Interviewer: The target is an AbrB family transcriptional regulator from Pseudomonas sp. TTU2014-080ASC: MATPKWKPKLNRDGVVVPQCWVTDSGYTVARVFLPEPVLMITRPGGAEAFAYTPDAGEACALIVADLEACVAKDGVE

The starting nanobody, numbered sequentially, is: EVQLQESGGGLVQAGGSLRLSCAASGSSISDYAMGWYRQAPGKQREVVAVIDDDGDPYYVDSVKGRFTISRDNAKNTVYLQMNSLKPEDTAVYYCNVDDPGTVYGEEWGKGTLVTVSS

Here is the predicted structure of the unmutated complex.
Amino acid sequence: MATPKWKPKLNRDGVVVPQCWVTDSGYTVARVFLPEPVLMITRPGGAEAFAYTPDAGEACALIVADLEACVAKDGVE
Amino acid sequence: EVQLQESGGGLVQAGGSLRLSCAASGSSISDYAMGWYRQAPGKQREVVAVIDDDGDPYYVDSVKGRFTISRDNAKNTVYLQMNSLKPEDTAVYYCNVDDPGTVYGEEWGKGTLVTVSS
């Protein structure tokens, strides 16, 4: 599974939201402070974060693994 | 590894125009979103514009309609056309890959200074 492709997160007016990205698969990654900076990851359409990590490489790995789990569950087509 | 060099900055009067260039080497930028960022004295570095790998541009509100980001993947280069410049656009402008690991990393170039006089 390739590295996620990143696009900027936009607000409802189409303006860039600083420190936020969306993957081509619909995951949102945002830098938040708790109180140290971490990346907060949200699934497509999700209301709450499914993971937090200070490491961008781990964020990518978590997204890839989550996608593979979804495909493997019912993904024969 | 991608190495980036910004150029095109200078002194310009309000209402003027400048075109910034970001020349990449070491690797192709064609698969990456690329961004322009700026840092005014005493302020944090802020995103100005992003162009994704499909070539779709995005802007912060303060530059929308005045700045145009573009890319030429054949030349491995990103541009920022800045029109109707205002004194508040004065900053050092930087180019980088626009992803979470890079934006929060240490790998920023020297940038190119844009000074807009009133």

Designer: Every structure and binding outcome here is a computational prediction, not a measurement.

Interviewer: Do D99V, P100G and Y104V together reduce the binder's affinity for the target?

Designer: Yes, predicted affinity decreases. In the parent sequence, these CDR3 residues lie against the target: D99 on W6, P100 on W6, W21, V29 and L39, and Y104 on Q19, W21, R31 and L39. The mutant has no reliable placement, and no single mutation can be blamed.

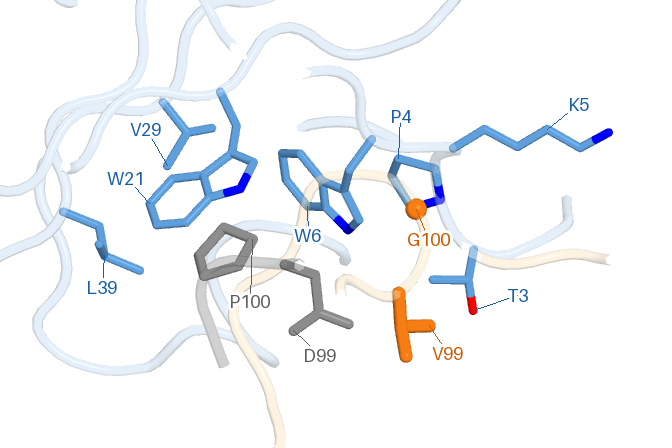
P100G and D99V overlaid on the parent pose near target W6 and W21, with old side chains gray, new ones orange and target residues blue. Each close-up shows one of several predicted models, with close polar atoms joined by dashes; a bond that most other predictions lack is treated as absent in the text.

Interviewer: How would binding shift with D54E, Y58F and D98P?

Designer: It is predicted to weaken. In CDR2, D54 forms a salt bridge with target K7, and Y58 rests on target P8 and L10. In CDR3, D98 hydrogen-bonds to target W21. Proline cannot supply a side-chain hydrogen bond, but the mutant's pose is too uncertain to single that out.

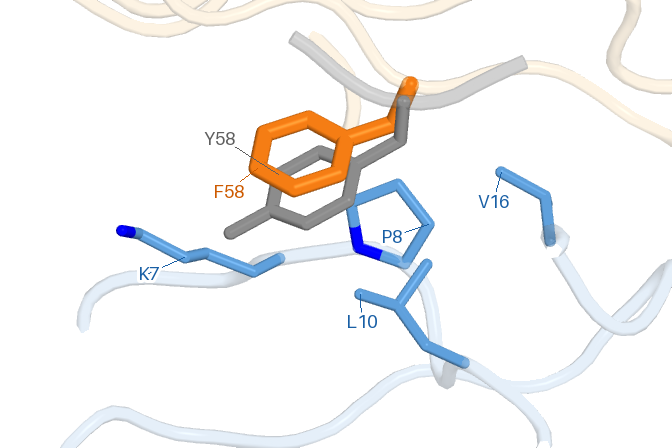
Y58F beside target K7, P8, L10 and V16.

Interviewer: True or false: D52H strengthens binding.

Designer: False; modelled binding gets weaker, with no dependable pose. D52 in CDR2 pairs with the target's positively charged K7, and the mostly neutral histidine probably cannot replace that attraction.

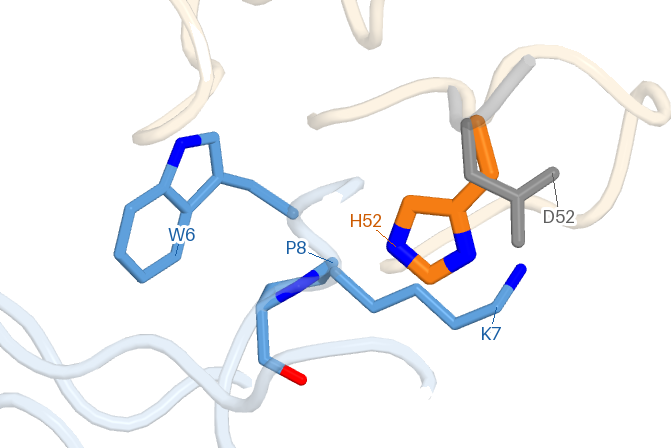
D52H overlaid on the parent pose near target W6, K7 and P8.

Interviewer: Does D52Y make it bind better?

Designer: No, it is expected to bind worse, and its placement is doubtful. Tyrosine also removes the charge facing target K7. Both replacements suggest that this position needs a small acidic side chain.

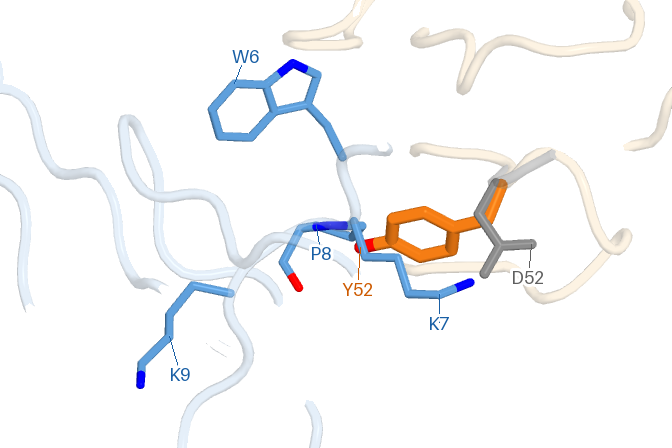
D52Y overlaid on the parent pose near target K7, P8 and K9.

Interviewer: Does P100R reduce affinity?

Designer: Yes, computed affinity falls. The binder's proline sits among the target's nonpolar W6, W21, V29 and L39. A long, charged arginine likely suits that patch poorly, and no convincing complex emerges.

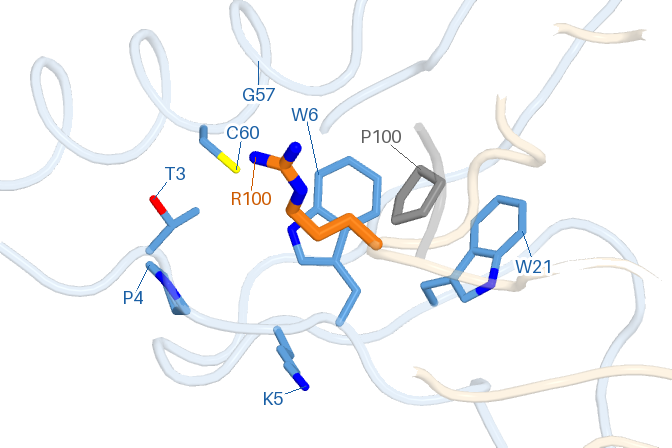
P100R near target K5, W6 and W21.

Interviewer: What would D54Y, D98G and Y104L do to binding?

Designer: They would likely weaken it in the model. The mutant gives up the acid facing target K7, the side chain bonded to target W21 and the ring lying across target R31 and L39. With no trustworthy pose, these effects cannot be separated.

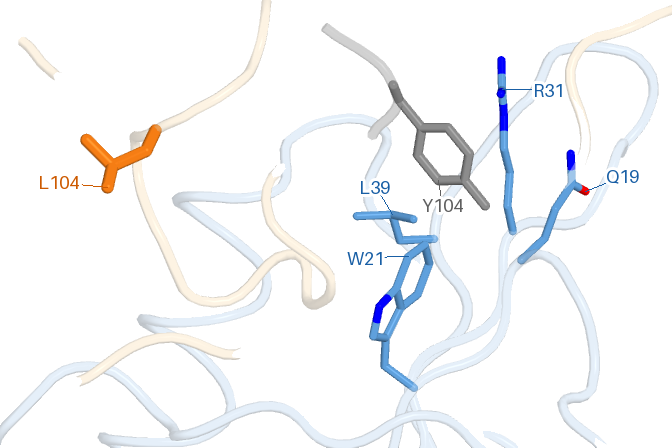
Y104L overlaid on the parent pose near target Q19, W21, R31 and L39.

Interviewer: True or false: D52Y, Y58H and G101Y strengthen binding.

Designer: False; predicted binding weakens, and the docking is unresolved. Y58H puts a more polar ring where tyrosine meets target P8 and L10, while G101Y adds bulk where CDR3 grazes target A56. D52Y is unfavorable alone, so it could account for the decline.

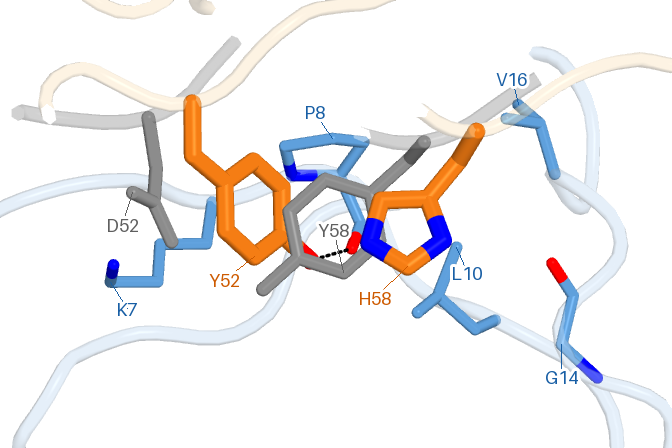
Y58H and D52Y near target K7, P8, L10 and V16.

Interviewer: Does Y104G make it bind better?

Designer: Yes, predicted binding goes up sharply, and this becomes the parent sequence. The tyrosine covers target Q19, W21, R31 and L39, whereas glycine only brushes R31. However, the backbone of binder P100 gains a hydrogen bond to that arginine. Removing the ring may give the loop room or flexibility to settle, so a side chain that touches many residues is not necessarily helping.

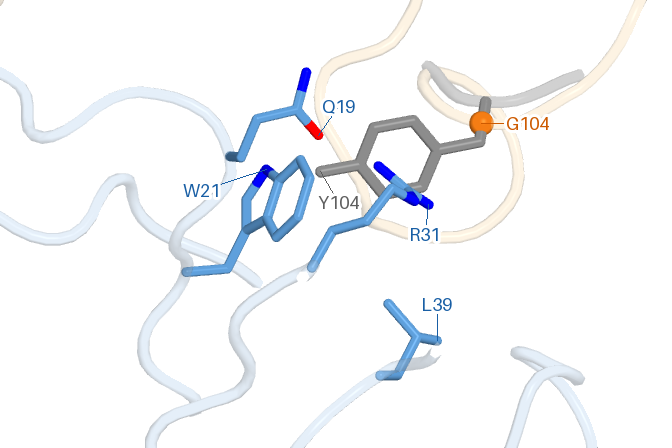
Y104G beside target Q19, W21, R31 and L39.

Interviewer: Does Y59S reduce affinity?

Designer: No, modelled affinity seems steady, and the parent sequence stays. This CDR2 residue hydrogen-bonds to target V16 backbone to backbone, which serine does just as tyrosine does.

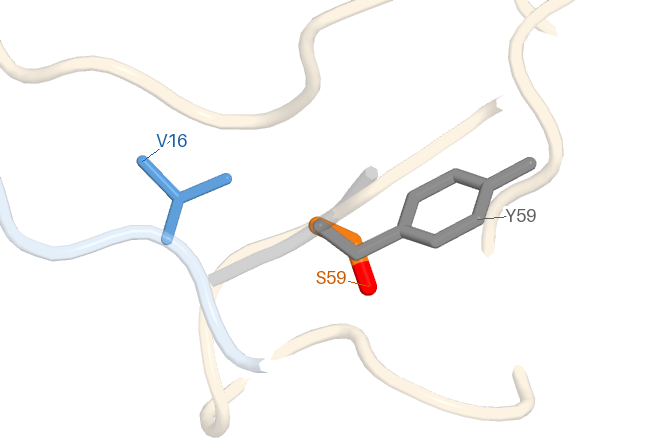
Y59S beside target V16.

Interviewer: How would binding shift with A33L, D99S and P100V?

Designer: It is predicted to weaken greatly. A33 in CDR1 skims target W6, and D99 leans on the same ring. P100V removes the proline that fills the nonpolar patch and bonds to target R31. Crowding or a changed loop shape could be responsible, but the mutant has no credible pose to inspect.

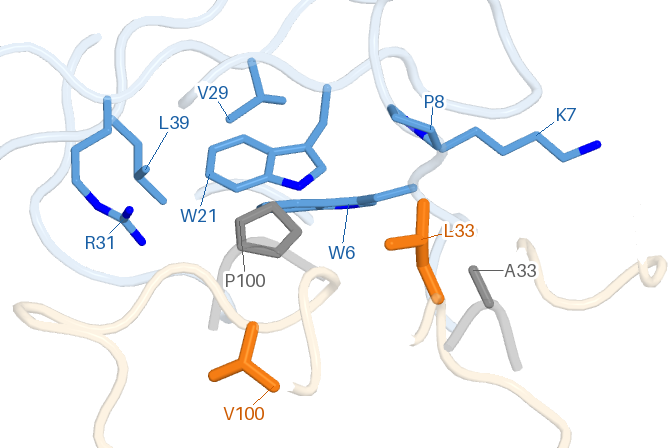
P100V and A33L near target W6, W21, V29 and L39.

Interviewer: True or false: D98I strengthens binding.

Designer: False; computed binding gets much weaker, with no settled placement. Isoleucine might seem a good neighbor for a tryptophan, but its side chain cannot make aspartate's hydrogen bond to target W21, which probably matters more.

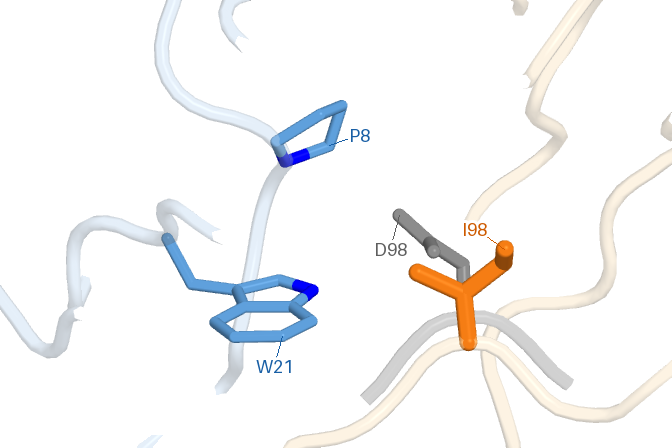
D98I near target P8 and W21.

Interviewer: Do Y58N, Y59S and D99S make it bind better?

Designer: Yes, predicted binding goes up, and all three enter the parent sequence. N58 loses the tyrosine's contact with target P8, keeps L10 and adds a hydrogen bond to the backbone of target G14. S59 still bonds to target V16, and S99 still meets target W6. Binder V50 now reaches V16 too, while P100 loses its bond to target R31. The asparagine's new bond is a plausible contributor, though the gain belongs to the set.

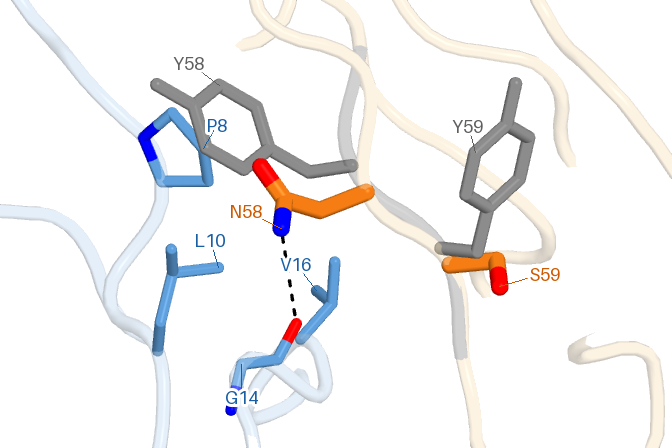
Y58N and Y59S near target P8, L10, G14 and V16.

Interviewer: Does D98T reduce affinity?

Designer: Yes, expected affinity drops steeply, and the pose becomes unreliable. Threonine can form hydrogen bonds, but it is branched and uncharged. Together with the isoleucine result, this suggests that the contact with target W21 depends on aspartate's particular shape or charge.

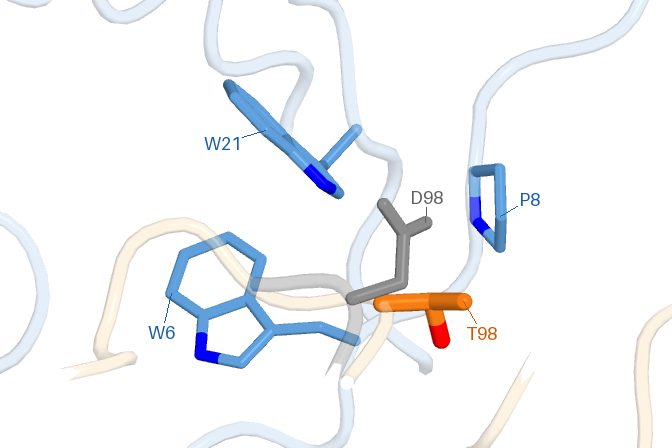
D98T near target W6, P8 and W21.

Interviewer: How would binding shift with V50P, D98T and S99D?

Designer: It would weaken greatly, by prediction, and the binder docks differently. Position 50 in CDR2 loses its hold on target P8 and V16, and position 99 leaves target W6. T98 lies against target W6 and W21 without the hydrogen bond. D98T is costly alone, and its companions do not rescue it.

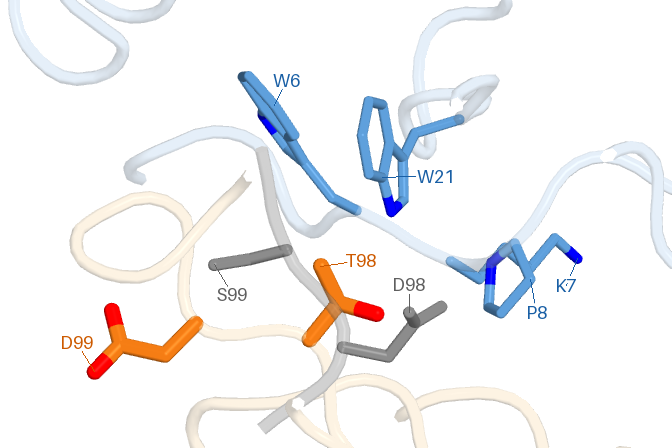
D98T and S99D near target W6, K7, P8 and W21.

Interviewer: True or false: G101A strengthens binding.

Designer: True, modelled binding improves, and the parent sequence takes on the alanine. Like glycine, it only grazes target A56, but binder P100 regains its backbone hydrogen bond to target R31. Alanine is less flexible and may steady CDR3 in a shape that allows that bond.

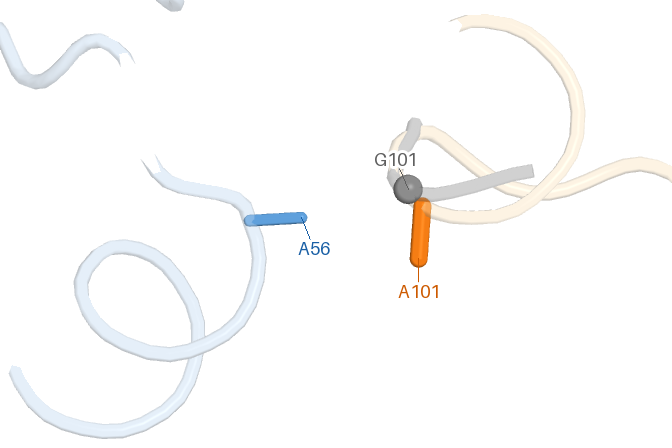
G101A beside target A56.

Interviewer: Do N58Y, S99R and P100I make it bind better?

Designer: No, it is predicted to bind far worse. The mutant removes the asparagine bonded to target G14, puts a large cation where serine meets target W6, and replaces the proline. Isoleucine is nonpolar but does not constrain the backbone as proline does. No firm pose emerges to show which change matters most.

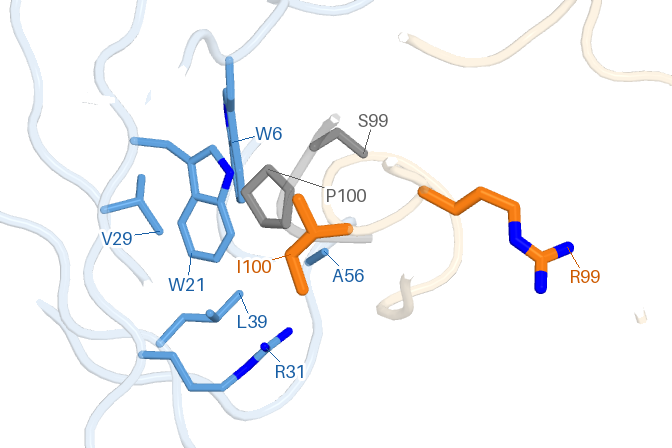
P100I and S99R near target W6, W21, V29 and R31.

Interviewer: Does S28T reduce affinity?

Designer: No, computed affinity is about level, so the serine stays. Neither residue makes lasting contact with the target from this CDR1 position, which likely explains why an extra methyl matters little.

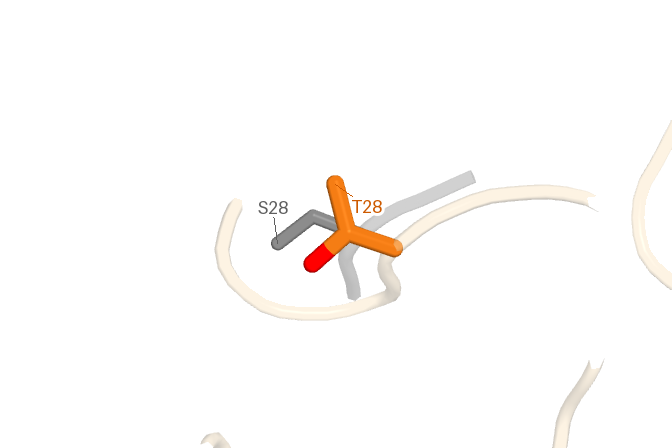
S28T, with no target residue close enough to draw.

Interviewer: How would binding shift with D53W, D98R and G104E?

Designer: It is expected to weaken greatly, and the pose moves. In CDR2, W53 trades salt bridges with target K5 and K7 for packing on those lysines and D24. R98 leaves target W21 for P8 and V16, and E104 makes a backbone hydrogen bond with target Q19. Binder D31 gains contacts with target T3, K5 and W6, but binder V47 loses target V16 and P18, and V50 loses P8. The new contacts apparently cannot repay the lost ones.

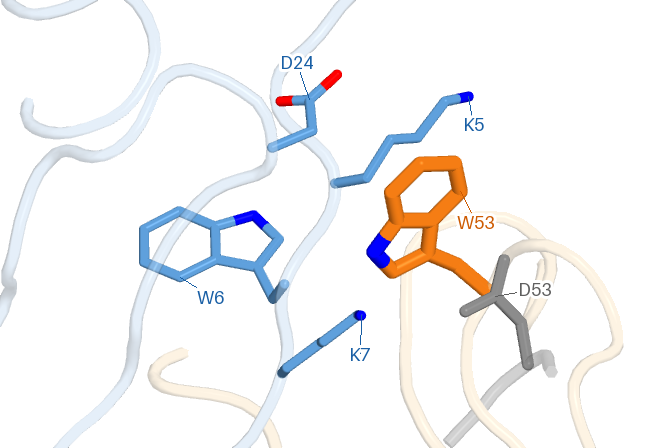
D53W beside target K5, W6, K7 and D24.

Interviewer: True or false: P100S strengthens binding.

Designer: False; predicted binding gets far weaker, with no convincing placement. Small, polar serine probably loses both the fit against target W6, W21, V29 and L39 and the loop rigidity that may support the bond to target R31. Every mutant replacing this proline fares worse.

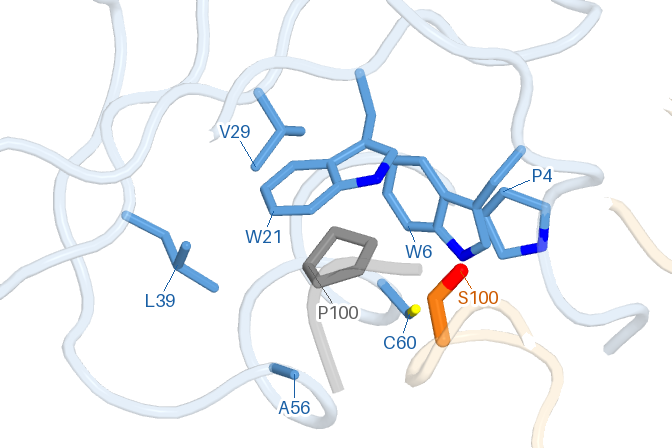
P100S overlaid on the parent pose near target W6, W21, V29 and L39.

Interviewer: Which design comes out best?

Designer: The one carrying Y58N, Y59S, D99S, G101A and Y104G. It has a confidently modelled interface and is predicted to bind far better than the start: EVQLQESGGGLVQAGGSLRLSCAASGSSISDYAMGWYRQAPGKQREVVAVIDDDGDPNSVDSVKGRFTISRDNAKNTVYLQMNSLKPEDTAVYYCNVDSPATVGGEEWGKGTLVTVSS

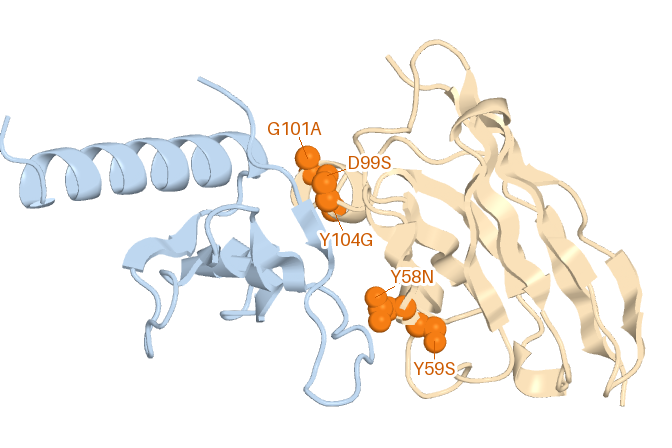
The final complex, with the target pale blue, the binder pale orange and the changed side chains as orange spheres.

Interviewer: What does this target want from a binder?

Designer: The predictions favor an acidic CDR2, with D52, D53 and D54 around target K7 and D53 also reaching K5. Of these, only D52 is tested alone. Nearby, binder V47, V50 and V60 give nonpolar cover to target V16, with V47 also on P18 and V50 on P8. Binder N58, S59 and K64 hydrogen-bond to the target backbone at G14, V16 and D13, respectively, and position 59 accepts either serine or tyrosine.

In CDR3, they favor D98 bonded to target W21, V103 against that ring, and P100 in the nonpolar patch with its backbone bonded to target R31. Small residues suit the positions around them: serine at 99, alanine at 101 and glycine at 104. The changes to avoid are replacing D98 or P100, removing the CDR2 acids and putting a bulky ring back at 104.